Interviewer: A histidine sits on a strand at this site of our target, a DinB family protein from Nonomuraea.

The target's sequence is: MTAHDEDPAIAVADMVAHVLRLAATWTRWDGVPRHVDDRVYTPHKAIRRVADHMIDHLAEVEARLAGLPTIPDHWHASAITTEQDMAPFTKDDLDEAVSRLNRLAQIWTVRLGSLTEHRLDNSPGEGWSIRRVALHLAGSTYYADAVGVMPE

The starting minibinder is: VLSPEEVARRVAEVKRLMREYLRRNPGRVRGSPAYFRLWILYDRVMVAAARDAASLERARRAFLEALRRLEQ

Folding the sequences together gives this model.
Amino acid sequence: MTAHDEDPAIAVADMVAHVLRLAATWTRWDGVPRHVDDRVYTPHKAIRRVADHMIDHLAEVEARLAGLPTIPDHWHASAITTEQDMAPFTKDDLDEAVSRLNRLAQIWTVRLGSLTEHRLDNSPGEGWSIRRVALHLAGSTYYADAVGVMPE
Amino acid sequence: VLSPEEVARRVAEVKRLMREYLRRNPGRVRGSPAYFRLWILYDRVMVAAARDAASLERARRAFLEALRRLEQ
């Protein structure tokens, strides 16, 4: 595999760039929720799910690096579709999404770039290494792909 | 406690009803609260199916009631 496949900072940055490229088309969303893998997705839900994953996993990574025990994720509300998720996706919504996701990507890339290979690849017991967590996070393109590109 | 087969059957019924509703009602109007509520309740059935029988039954009842109101 190439160094790119193993570089978690690049993978996270590429994920955010991909999400925002699709989101740029969502001001033309037809108002029809997307049904993928038995779940419901909309432009607002996709942005919220990506941001929530970036925040939750950052909290996990930062706690581990600070030597703190990680708090189990008992929060499943992020997966639940809300009425706000059904709202139109406006130009103001896109501007907020661009700002929020790019700021989160900056922190992720700085943090990942600051770690040695040893710290990236250390697996706590049977748990995931930080590299694996970041590469899993990069799979968040799924939420944007579920909504897809809105045609002109 | 519902068997996995019974859970799947109840989920399949909700999927079938939703597909039929969408087929009969093309061109949904953006901003229709009842239409969006139906989608929210549909998704709650899918979430509840992975949890437990009581949650599935509550979600299924809510979905069916919402669908019934839309088809009045």

What is our evidence, and how do the two meet?

Designer: Every structure here is computed, and every verdict on binding is drawn from those models, with nothing measured. The binder's second helix makes most of the contact, with its Trp39 against the target's Pro33, His35 and Val40. The first helix and a loop also reach the target.

Interviewer: After Asp43→Asn, how well does the binder bind?

Designer: Probably less well than before. Asp43, on the second helix, forms salt bridges with the target's Arg39 and Lys45, and hydrogen bonds with its Thr81 and Val40 backbone. Asparagine has a similar shape without the charge, and the variant cannot be placed reliably on the target.

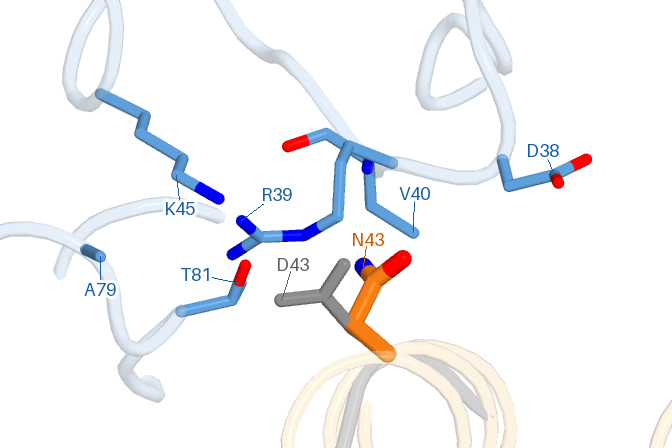
Asp43→Asn overlaid on the earlier pose, with the old side chain gray, the new one orange, and target residues including Arg39 and Lys45 blue. Only one of the repeated predictions is pictured each time, with dashes for its possible hydrogen bonds; some don't hold up in repeat predictions, and the text doesn't count them.

Interviewer: Is binding diminished in the Asp43→Gln variant?

Designer: Yes, it is predicted to be. Glutamine is longer and also neutral, and again no dependable complex emerges. Both amides can form hydrogen bonds, so the missing charge is the likely problem.

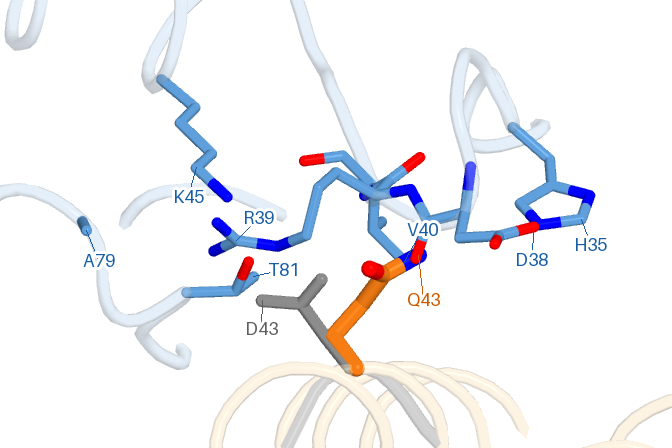
Asp43→Gln overlaid on the earlier pose, near target Arg39, Val40 and Lys45.

Interviewer: Does Lys15→His leave affinity intact?

Designer: No, predicted affinity drops. Lys15, on the first helix, forms a salt bridge with the target's Asp38. Histidine is shorter and mostly uncharged, so it probably cannot replace that pairing, though its placement is uncertain.

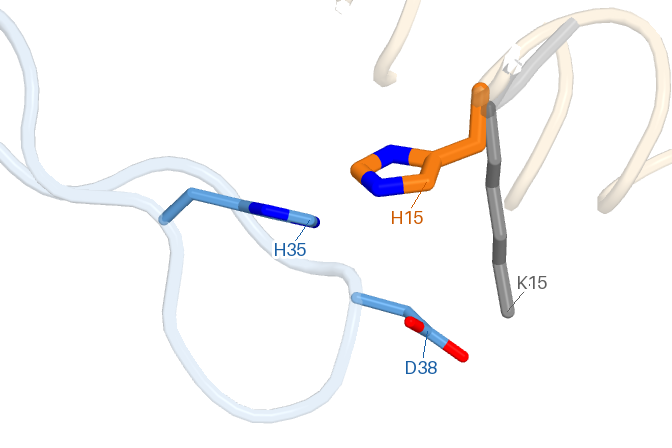
Lys15→His overlaid on the earlier pose, near target His35 and Asp38.

Interviewer: Does the Ile40→Arg variant bind less or more avidly than the best design so far?

Designer: Less avidly, by prediction. Ile40, on the second helix, rests against the target's Thr82, Glu83 and Met86. The variant has no trustworthy pose, but a long, charged side chain may fit poorly there, even with a glutamate nearby.

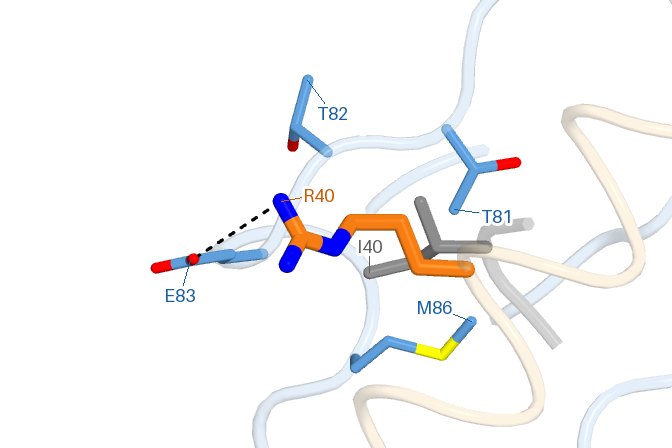
Ile40→Arg with target Thr82, Glu83 and Met86.

Interviewer: Is it true that the Tyr42→Leu variant binds more poorly?

Designer: Yes, that is the prediction. Tyr42, also on the second helix, lies against the target's His35 and hydrogen-bonds to it. Leucine has neither ring nor hydroxyl, and the modelled complex becomes uncertain.

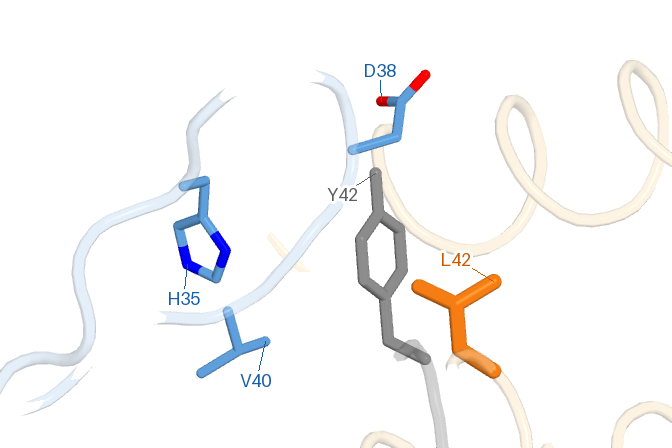
Tyr42→Leu with target His35, Asp38 and Val40.

Interviewer: How well does the binder bind after Arg30→Ile?

Designer: Less well, the models suggest. The binder's Arg30 sits in a loop and touches the target's Asp30. A hydrophobic side chain may be a poor neighbour for that acid, but there is no reliable arrangement to confirm it.

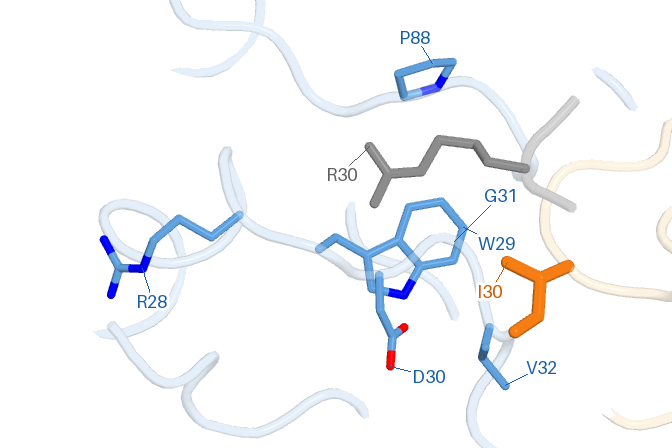
Arg30→Ile overlaid on the earlier pose, near target Asp30, Val32 and Pro88.

Interviewer: Is binding diminished with Arg44→Leu?

Designer: Yes, computed binding is diminished, and the binder's position becomes unclear. Arg44, on the second helix, only grazes the target's Ile80, so the contacts do not explain this loss.

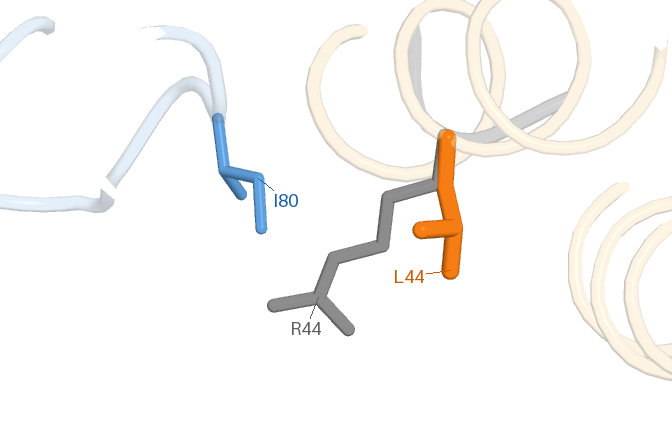
Arg44→Leu overlaid on the earlier pose, near target Ile80.

Interviewer: Does Arg30→Glu preserve affinity?

Designer: No, affinity is expected to fall, and no clear binding mode appears. Glutamate could repel the target's Asp30, but neutral isoleucine also loses here, so removing the arginine may be what matters.

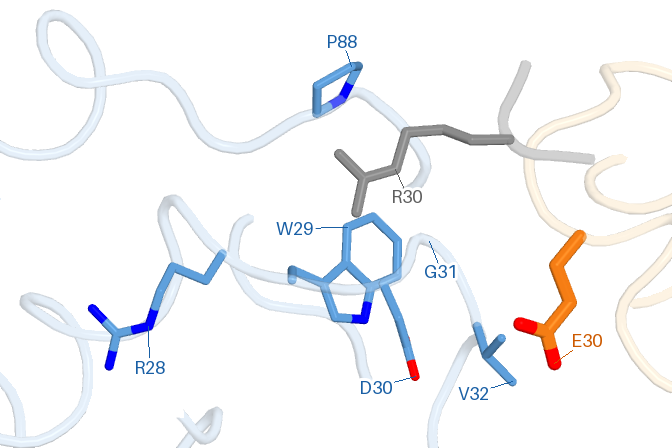
Arg30→Glu overlaid on the earlier pose, near target Asp30, Val32 and Pro88.

Interviewer: Does the Tyr42→His variant bind less or more avidly?

Designer: Less avidly in the prediction, with its placement in doubt. Histidine offers a ring and hydrogen bonding, but like leucine it may lack tyrosine's reach toward the target's His35. The starting sequence remains the best design so far.

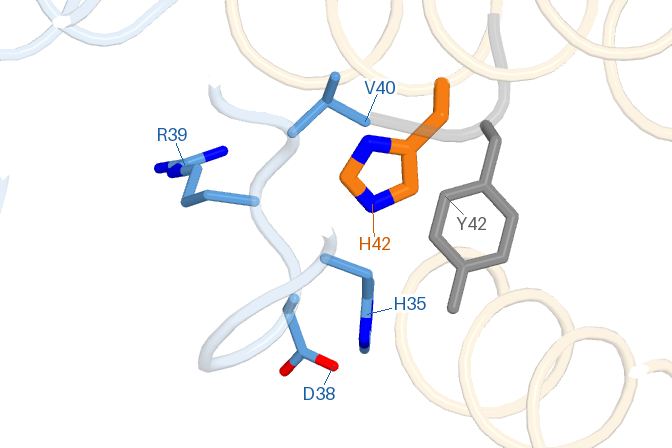
Tyr42→His with target His35, Asp38, Arg39 and Val40.

Interviewer: Is it true that the Met18→Phe variant binds more poorly?

Designer: No, it is predicted to bind far more strongly. Met18, on the first helix, has no consistent target contact, whereas phenylalanine lies against the target's His35. Elsewhere, binder Arg19 gains a salt bridge with target Asp38, binder Phe36 meets target Pro33, and binder Trp39 meets target Arg34. The rigid ring plausibly helps seat both helices. This edit is carried forward.

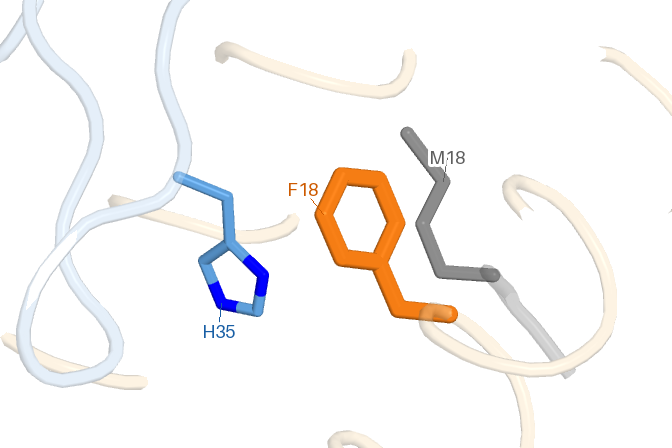
Met18→Phe with target His35.

Interviewer: After adding Phe36→Tyr, how well does it bind?

Designer: Probably better than before. This second-helix ring keeps its contacts with the target's Pro33 and Met86, and now also touches Gly31 and hydrogen-bonds to its backbone. The added hydroxyl seems to supply a polar anchor at no cost to packing. The best design so far now carries both Phe18 and Tyr36.

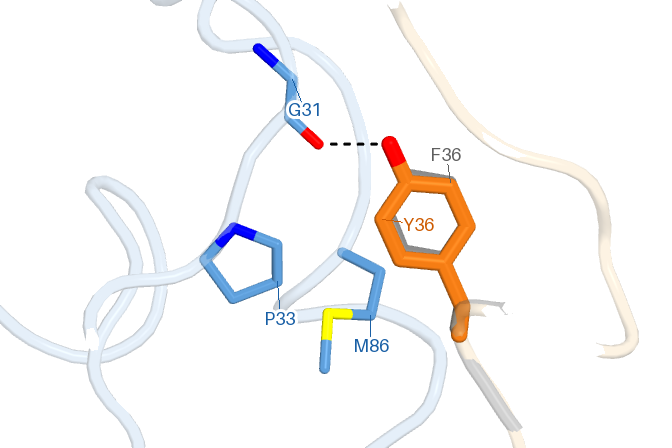
Phe36→Tyr with target Gly31, Pro33 and Met86.

Interviewer: Against that design, is binding diminished in the Phe18→Ser variant?

Designer: Yes, predicted binding is greatly diminished. Little serine scarcely reaches the target's His35. The binder also loses Arg19's salt bridge, Trp39's contact with target Arg34, and Tyr42's hydrogen bond to His35. That suggests the ring supports the interactions around it.

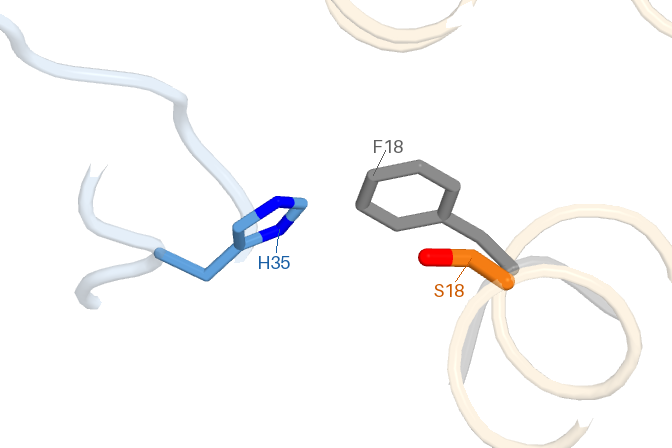
Phe18→Ser with target His35.

Interviewer: Does Arg19→Glu leave affinity intact?

Designer: Yes, modelled affinity is about the same. On the first helix, glutamate gives up the salt bridge and puts a like charge near the target's Asp38, while gaining contact with its His35. Either the bridge is worth little or the new contact compensates. Arg19 stays.

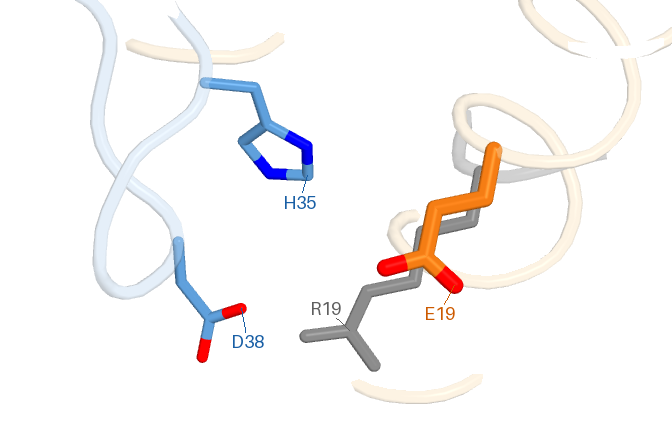
Arg19→Glu with target His35 and Asp38.

Interviewer: Does the Asp43→Ser variant bind less or more avidly than the best design so far?

Designer: Far less avidly, by prediction, and with no credible pose. Short, neutral serine cannot form salt bridges with the target's Arg39 and Lys45. Even the improved interface appears to depend on that carboxylate.

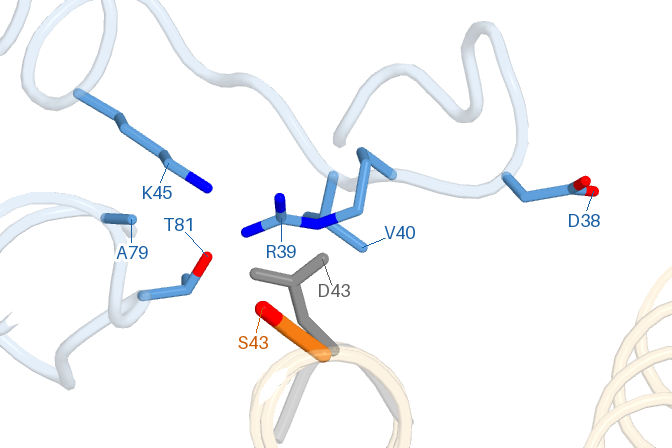
Asp43→Ser overlaid on the earlier pose, near target Arg39, Lys45 and Thr81.

Interviewer: Would you say the Phe18→Arg variant binds more poorly?

Designer: Yes, it is expected to. Arginine still lies against the target's His35, and binder Arg30 gains contact with target Val32, but Arg19's salt bridge and Trp39's contact with target Arg34 disappear. Merely reaching the histidine seems insufficient, and an aromatic face probably fits it better.

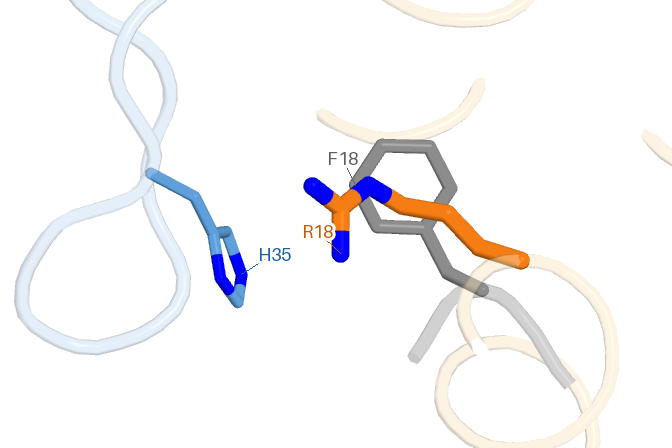
Phe18→Arg with target His35.

Interviewer: After Ala53→Pro, how well does it bind?

Designer: Probably about as well as before. Neither residue makes lasting target contact from this spot on the third helix. Proline can disrupt helices but appears tolerated here. Binder Ile40 picks up a contact with target Thr81 without evident benefit, and the edit is not kept.

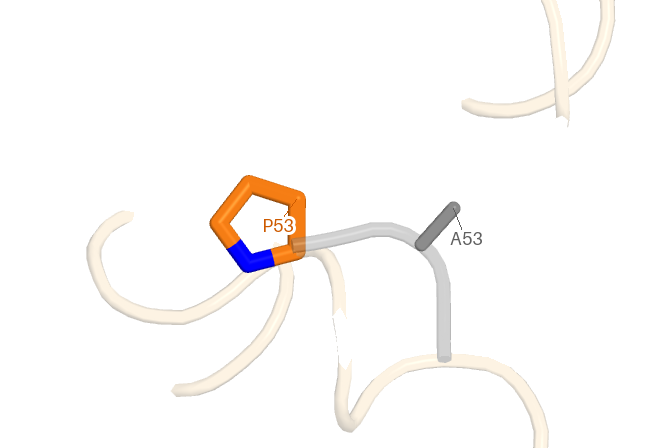
Ala53→Pro, with no target residue close enough to draw.

Interviewer: Is binding diminished in the Val1→Gly variant?

Designer: No, it is undiminished in the models. The binder's first residue stays clear of the interface either way. The same contact between Ile40 and target Thr81 appears, again without advantage, so valine stays.

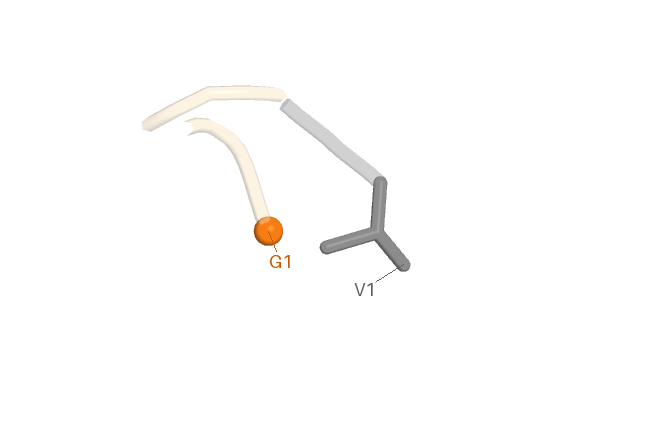
Val1→Gly, with the old binder overlaid on the new pose and no target residue close enough to draw.

Interviewer: Does Val29→Thr leave affinity intact?

Designer: Yes, predicted affinity holds. This loop valine only brushes the target's Asp30 and Val32, and similarly sized threonine makes no persistent contact, so there seems little to lose. The edit is not carried forward.

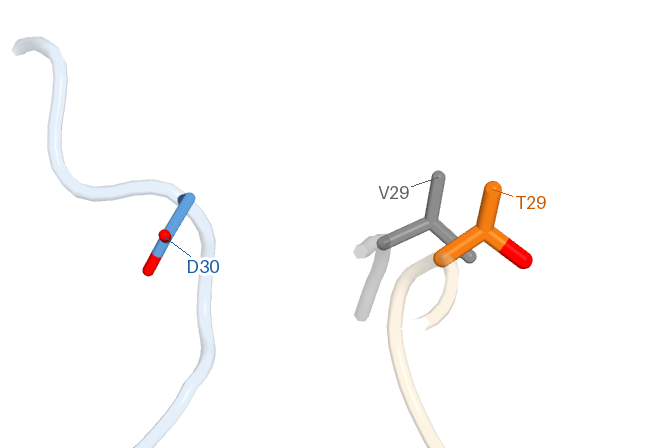
Val29→Thr with target Asp30.

Interviewer: Which design comes out best overall?

Designer: The one with Met18→Phe and Phe36→Tyr, which has a confidently modelled interface and is predicted to bind far better than the start.

Its sequence is: VLSPEEVARRVAEVKRLFREYLRRNPGRVRGSPAYYRLWILYDRVMVAAARDAASLERARRAFLEALRRLEQ

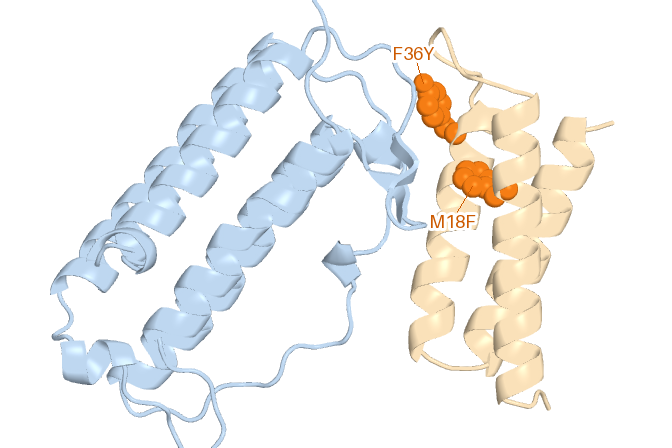
The whole final complex, with the target pale blue, the binder pale orange, and the side chains from Met18→Phe and Phe36→Tyr as orange spheres.

Interviewer: So what does this target want from a binder?

Designer: The predictions favor aromatic rings around the target's His35, supplied by the binder's Phe18, Trp39 and Tyr42, although no edit tests the tryptophan. They favor tyrosine at binder position 36, where it can both pack and bond to the target's Gly31 backbone. They also favor matched charges, with Asp43 facing the target's Arg39 and Lys45, and Lys15 facing its Asp38. Hydrophobic Ile40 suits the patch by target Met86. Arg30 is worth keeping too, and in the final model it bonds to the target's Met86 backbone and touches its Pro88.

They argue against neutral replacements at binder position 43, small or flexible side chains at 18, shorter ones at 42, arginine at 40 and, for unclear reasons, leucine at 44. Positions 1, 19, 29 and 53 tolerate the edits tried, and Arg19 shows that a salt bridge in a model is not always one the design depends on.